Designing a minibinder for barrier-to-autointegration factor-like protein

The target is barrier-to-autointegration factor-like protein from Myripristis murdjan.

Target sequence: MNSSNKHQNFVSKPMEDKAVTDMPGIRGALGKRLQKQGFDKAYMLLGKFVAHKKNTEKFAKWLRETFGASAQQADICTRSLQEWCEIFLSTPTSCLDTTTSRPDTPTSCLDTPTSW

Starting binder: SKISKKDRKELRKLLRKAINFLIKFLENSPNKNEERNKHIIRWLKSFRKKLKDDNPEMLIAIFDLVSLIAEESGIDYDEEFAELLEKAKKLIQ

Predicted complex (target, then binder):
Amino acid sequence: MNSSNKHQNFVSKPMEDKAVTDMPGIRGALGKRLQKQGFDKAYMLLGKFVAHKKNTEKFAKWLRETFGASAQQADICTRSLQEWCEIFLSTPTSCLDTTTSRPDTPTSCLDTPTSW
Amino acid sequence: SKISKKDRKELRKLLRKAINFLIKFLENSPNKNEERNKHIIRWLKSFRKKLKDDNPEMLIAIFDLVSLIAEESGIDYDEEFAELLEKAKKLIQ
Repeated sequence: MNSSNKHQNFVSKPMEDKAVTDMPGIRGALGKRLQKQGFDKAYMLLGKFVAHKKNTEKFAKWLRETFGASAQQADICTRSLQEWCEIFLSTPTSCLDTTTSRPDTPTSCLDTPTSW
Repeated sequence: SKISKKDRKELRKLLRKAINFLIKFLENSPNKNEERNKHIIRWLKSFRKKLKDDNPEMLIAIFDLVSLIAEESGIDYDEEFAELLEKAKKLIQ
């Protein structure tokens, strides 16, 4: 019911020391299983996401297989981590590494921003 | 985790040095993204305090996050900093 609001609240704010149970998709028994294994803070799941090189399928699989997350719980959590990283960790200088590995980049990196 | 007590002690020392280096680097960077830098610096200071605890999963998470922040900031081209992270990485493996 409140997953959309929880997602927006999570991705719009610094992670800080948020509890793992504050993360989208992490509730009830899943949250307790994570805490029991030492993953009591959201940043610890972010660390695992980074350790999986931000591979969404590998991280989601790890969460399902290791902690019994449902497919939906794992997907919701993984998407929130991916979006959080895009919002809070992207740097403007990363534009120099755009080669032709992403063919859906239509315009030059030097063109106009969307806002004036 | 499989990291020995001796190696966790060294890992905390290396991570503290890397975090201090990264904070100083960010504090002296251009003012393009001041709010993001302020948030990241505050977060790094929080990690530094957590290094007093001997939780292997926390230490590994902090290493991965410091490495990611460093890559995004461009400090990973600094040879002294890169050596700190490489030493820490060997202790985690």

Every structure here is predicted, and every binding outcome is computed from those structures rather than measured.

Q: Does E57T+E72Q raise predicted binding?

A: It does, and both mutations are kept. In the binder's third helix, T57 retains glutamate's contact with target F39 and adds G38 and M44, while Q72 still meets target L89. Each removes a negative charge beside nonpolar side chains, which may help.

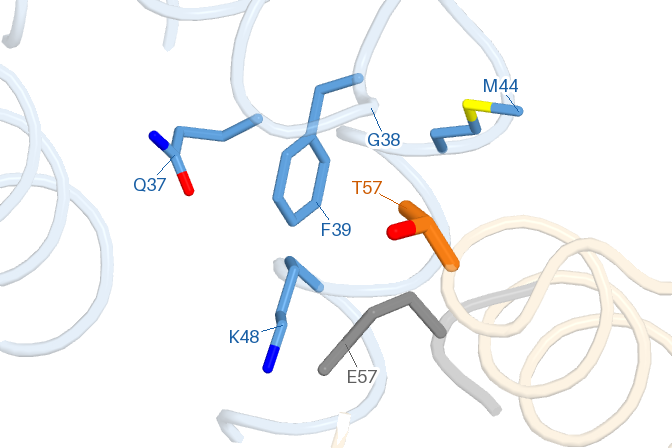
E57T near target G38, F39 and M44, with the old side chain gray, the new one orange and target residues blue. Dashes in these pictures mark polar contacts in a single prediction; the discussion ignores those that don't recur across predictions.

Q: How does R36K+H39N+F47L+A61S affect predicted binding?

A: Unfavourably. The binder shifts, and its second helix gives up contacts: position 36 loses a hydrogen bond to the target's S90 backbone, 39 leaves target P14, and 47 leaves target Y43. No single mutation can be blamed.

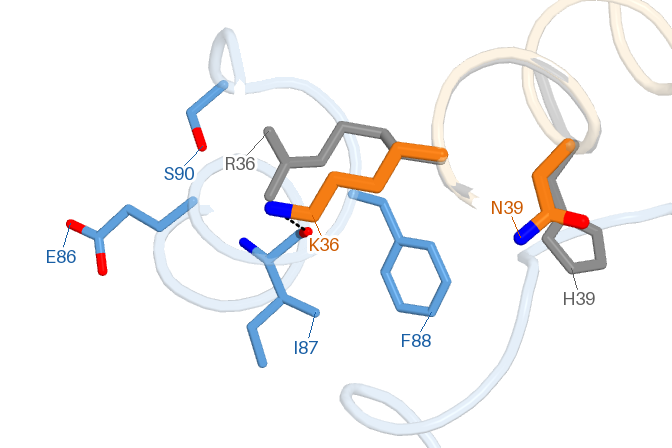
R36K and H39N near target I87, F88 and S90.

Q: With F47M+T57M, would the binder be predicted to bind more poorly?

A: Yes, far more poorly. M47 loses target Y43, and the longer M57 reaches target Q37 but leaves M44. Both losses involve neighbouring hydrophobic target residues, which may explain the drop.

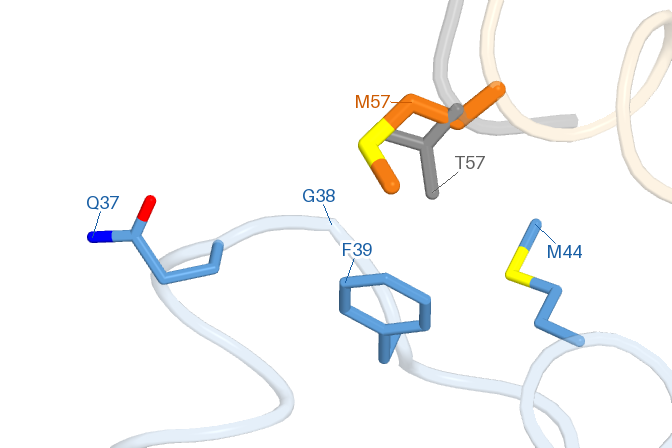
T57M near target Q37, G38, F39 and M44.

Q: Does R36K+W43F hurt predicted binding?

A: No, it helps, and both are carried forward. In a shifted pose, K36 hydrogen-bonds to the target's E86 backbone instead of I87 and S90. F43 keeps target W84 but trades M15 and E16 for L46 and L89, greasy partners suited to a phenyl ring.

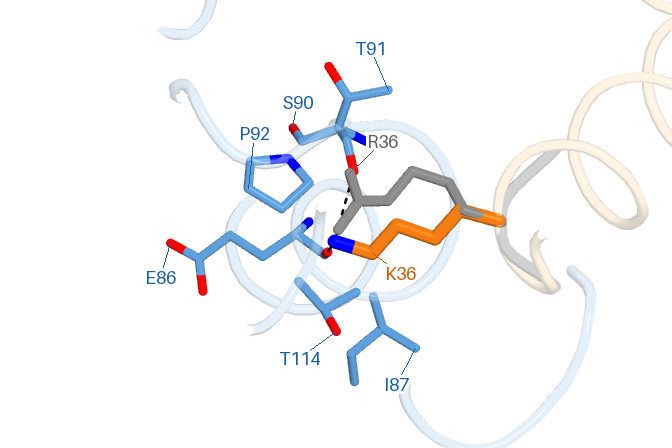
R36K near target E86, I87 and S90.

Q: Does F43W+Q72V leave predicted binding intact?

A: Yes, essentially untouched, and the best design so far stands. Tryptophan leaves target L46 and L89 to regain M15, E16 and its backbone hydrogen bond to E16. Position 72 only grazes the target either way. Both aromatics seem workable at binder position 43.

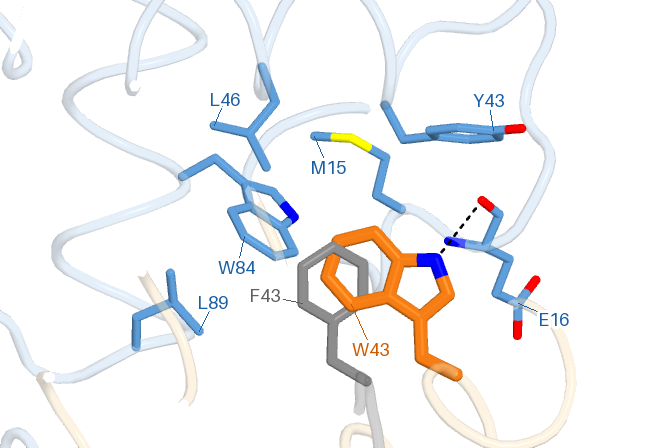
F43W among target M15, E16, L46 and W84.

Q: Does D64Y raise predicted binding?

A: It does, and it is kept. The third-helix aspartate lay against target G47 and A51; tyrosine covers V50, A51 and W116. A broad ring probably suits this nonpolar surface better than a charge that is costly to bury.

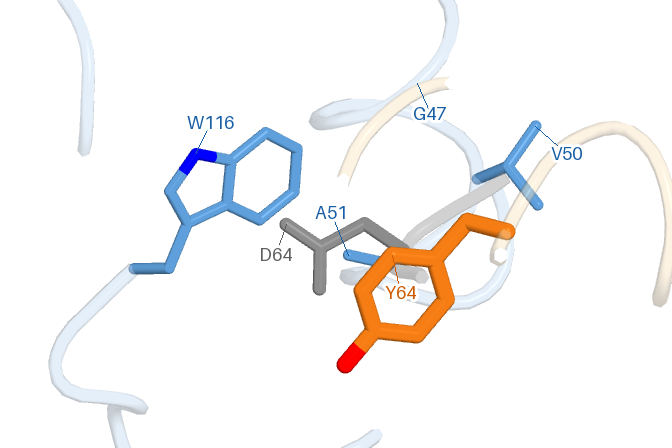
D64Y near target V50, A51 and W116.

Q: What does H39N+M58K do to predicted binding?

A: Binding suffers in the model. Position 39 hardly touches the target before or after, and K58 keeps methionine's contact with target Y43 while adding M44. These contacts don't explain the decline.

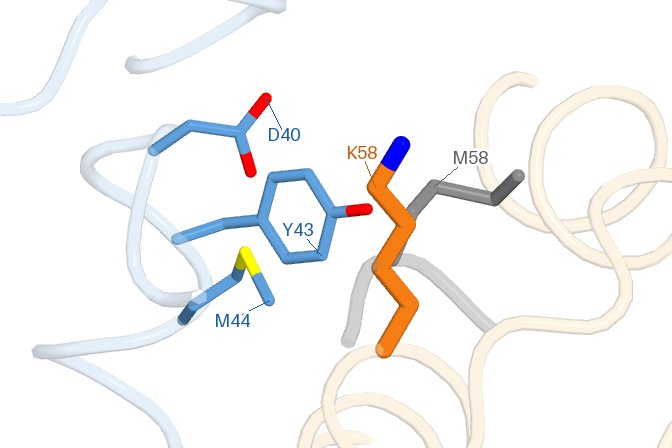
M58K near target D40, Y43 and M44.

Q: Would Y64L+L65F make a poorer binder in the model?

A: Yes, a poorer one. L64 keeps tyrosine's partners and adds others, but F65 gives up target G47 and V50 while gaining L89. Either losing the ring at 64 or adding bulk at 65 could be responsible.

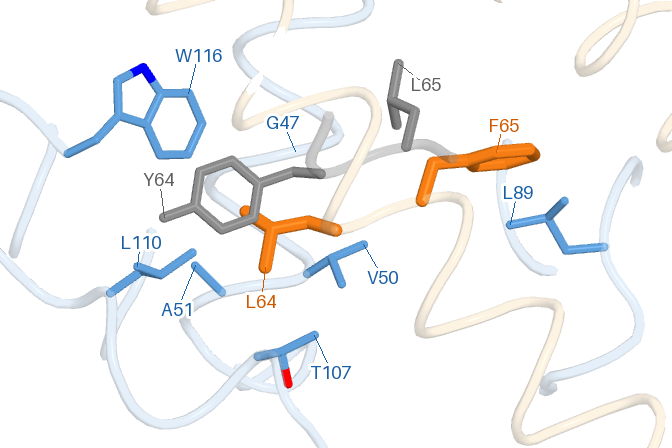
Y64L and L65F near target G47, V50, L89 and W116.

Q: Is T57V predicted to hurt binding?

A: No, it is essentially neutral and is not adopted. Valine, similar in shape to threonine, touches the same target G38, F39 and M44, suggesting that the hydroxyl is dispensable.

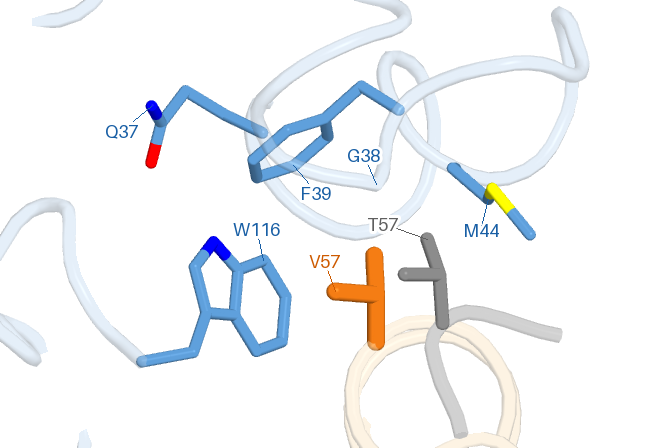
T57V near target G38, F39 and M44.

Q: Does predicted binding stay intact with S1Y+H39L+K50Y+L68R?

A: No, it falls sharply. Y1 loses a hydrogen bond to target S115, Y50 forfeits the salt bridge to target D17, and R68 only brushes target V50, where leucine rested. L39 gains target F88. Arginine may be ill suited to that hydrophobic spot, though it is not tested alone.

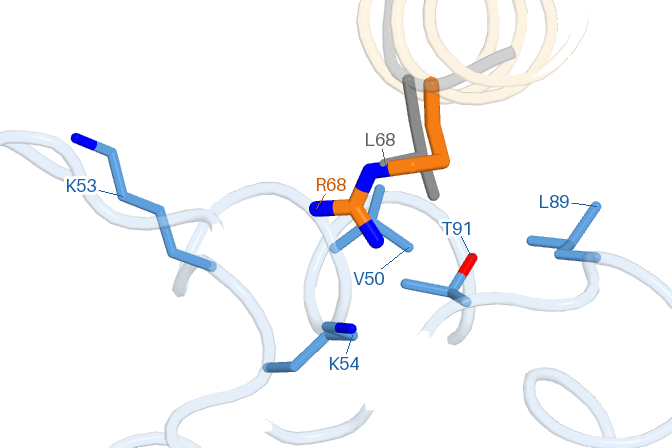
L68R near target V50, K54 and L89.

Q: Does S1R+H39N+R42Y+L68Y raise predicted binding?

A: It doesn't; predicted binding is flat, and the variant is set aside. Y68 extends beyond target V50 to L89 and hydrogen-bonds to K54, and Y42 newly engages target P14 and E16. Lost contacts, from binder position 1 to target S115 and from Y64 to target V50, may offset this.

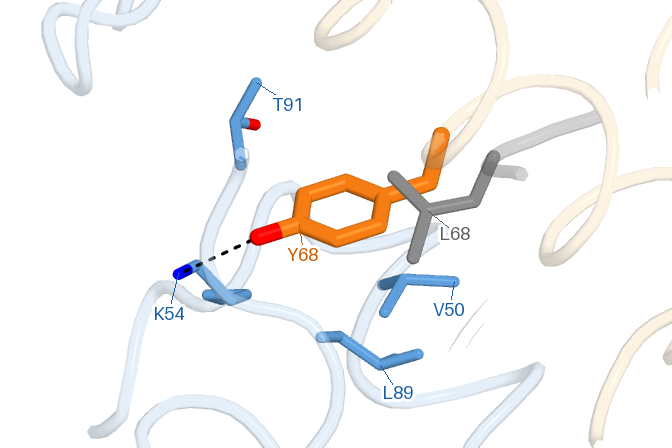
L68Y near target V50, K54 and L89.

Q: What is the predicted effect of F43D+Y64K?

A: Strongly unfavourable, with no reliable bound arrangement emerging. Charges replace the rings that covered target L46 and W84, and V50, A51 and W116. Removing both hydrophobic anchors is the likely cause.

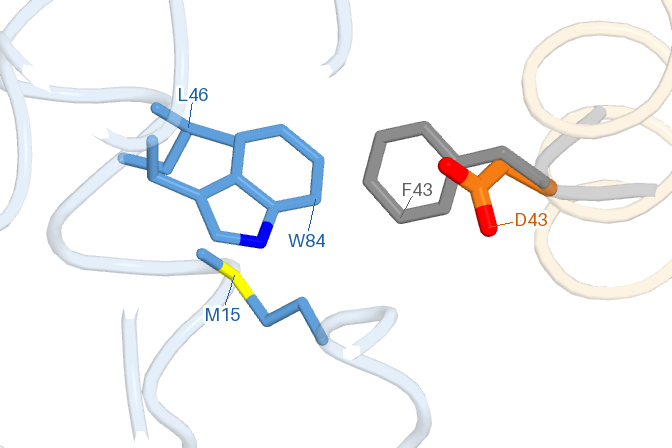
F43D near target M15, L46 and W84, overlaid on the earlier pose.

Q: If A61H were present, would predicted binding be poorer?

A: Yes, much poorer, and the model cannot place the binder with confidence. The third-helix alanine sits against target Y43 and W116, probably with too little room for an imidazole.

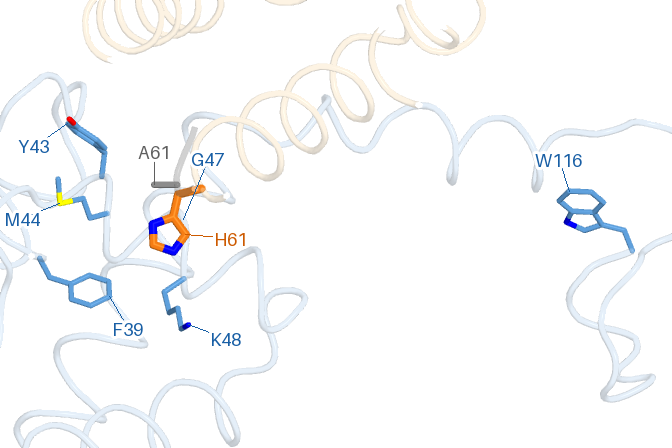
A61H near target Y43, M44 and W116.

Q: Does M58R+A61V harm binding in the model?

A: No, it makes little difference and is not kept. R58 gains a salt bridge to target D40 and a hydrogen bond to Y43, and V61 adds target M44 and G47. But the binder shifts and its F43 leaves target W84, perhaps cancelling the gains.

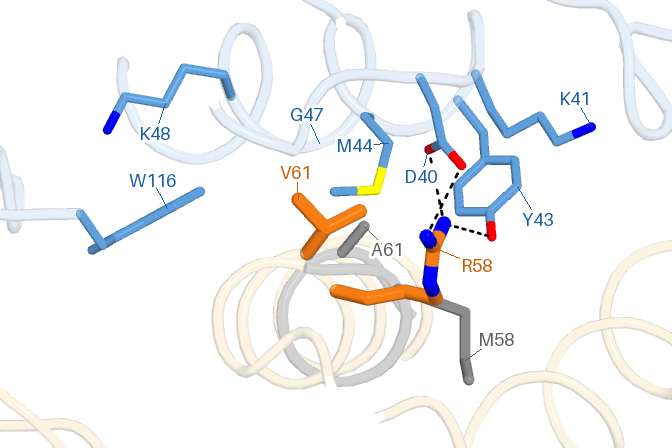
A61V and M58R near target D40, Y43, M44 and G47.

Q: Does K36W+T57S leave predicted binding intact?

A: No, it impairs it. W36 trades lysine's hydrogen bond to target E86 for contacts around L89 and T91. The smaller S57 hydrogen-bonds to target G38 but loses F39. The binder moves and its F43 leaves target L46, so weaker hydrophobic packing may be the cost.

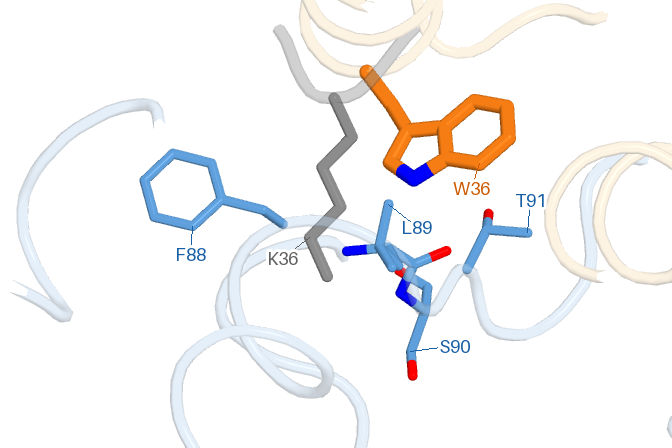
K36W near target L89, S90 and T91.

Q: Does K36E+K50A+A61V+Y64F strengthen predicted binding?

A: It doesn't; it lowers it greatly. E36 loses the hydrogen bonds to target E86 and S90, and A50 the salt bridge to D17. V61 adds target M44, while F64 slides from target V50 and A51 toward L110 and T112. The losses cannot be weighed separately.

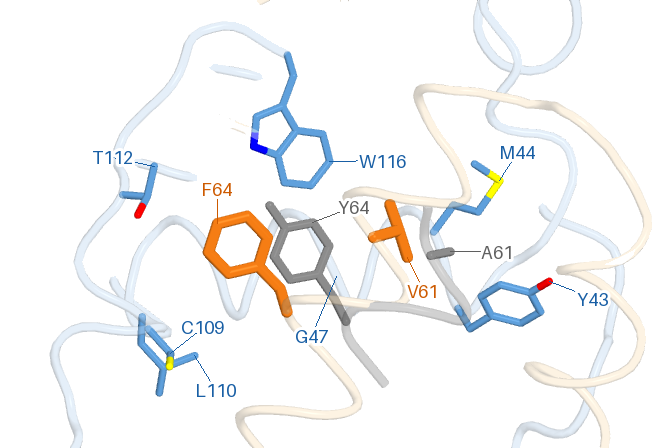
Y64F and A61V near target Y43, M44, L110 and W116.

Q: How does A61F affect predicted binding?

A: Very unfavourably. Phenylalanine keeps target Y43 and W116 and adds M44, but binder T57 loses target G38, F39 and M44. The ring probably wedges this end of the helix away, consistent with histidine's result and with smaller valine being tolerated alongside M58R.

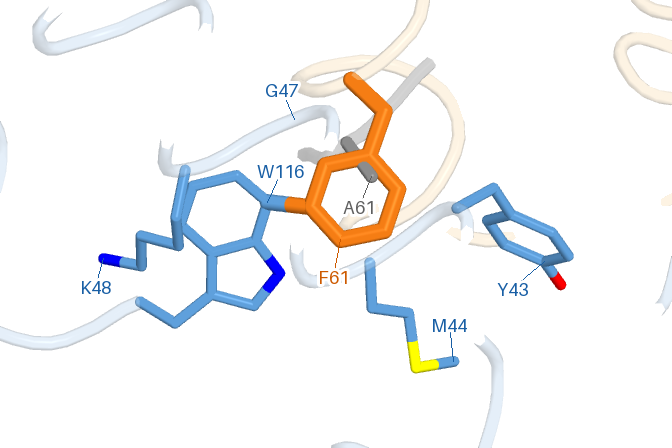
A61F near target Y43, M44 and W116.

Q: Would F47L+K50G+M58R+L68Y make a poorer predicted binder?

A: No, a better one, and all four are kept. In a shifted pose, L47 touches target Y43, where phenylalanine had no lasting contact. R58 pairs with target D40 despite the like charge of nearby K41. Y68 spreads from target V50 onto C85 and L89 and hydrogen-bonds to K54. G50 surrenders the salt bridge to target D17. M58R and L68Y each appeared in neutral variants, so the credit belongs to the combination.

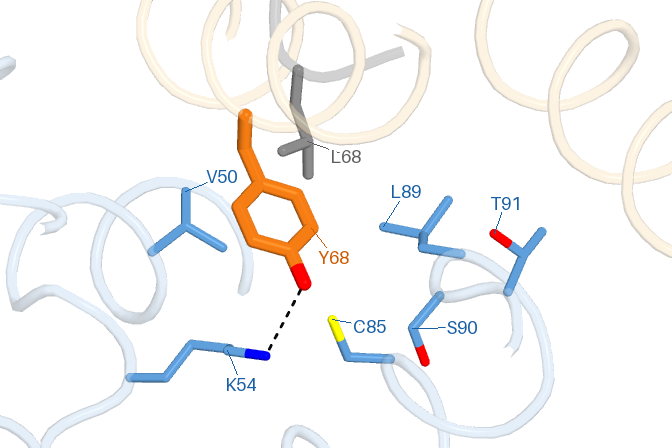
L68Y near target V50, K54, C85 and L89.

This last variant is the best overall, predicted to bind far better than the start. It carries R36K+W43F+F47L+K50G+E57T+M58R+D64Y+L68Y+E72Q.

Final binder: SKISKKDRKELRKLLRKAINFLIKFLENSPNKNEEKNKHIIRFLKSLRKGLKDDNPTRLIAIFYLVSYIAEQSGIDYDEEFAELLEKAKKLIQ

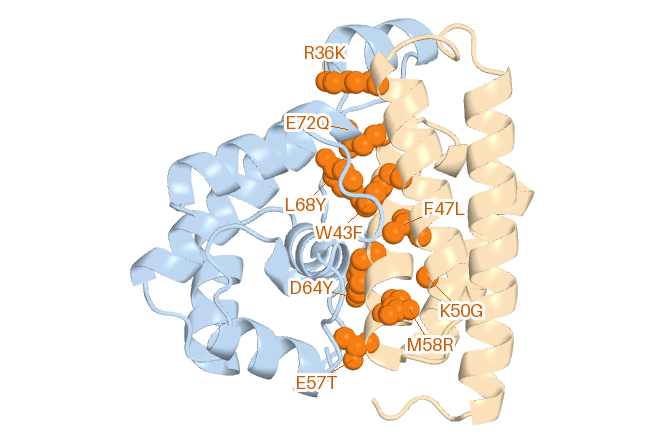
The final complex, with the target pale blue, the binder pale orange and side chains that differ from the start as orange spheres.

Q: What does this target want from a binder?

A: The predictions favor hydrophobic coverage from the binder's second and third helices. They favor an aromatic at binder position 43 against target W84, and tyrosine at 64 beside target A51 and W116. Position 61 should stay small, with a compact, branched threonine or valine at 57 over target G38, F39 and M44. Leucine at binder 65 covers target Y43, L46 and G47.

With support only from combined mutations, the predictions also favor binder K36 hydrogen-bonding to the target's E86 backbone, R58 pairing with target D40, and Y68 spanning target V50, K54 and L89. The salt bridge from binder position 50 appears dispensable. They disfavor rings at binder position 61, charges replacing both aromatic anchors and, less certainly, arginine at 68.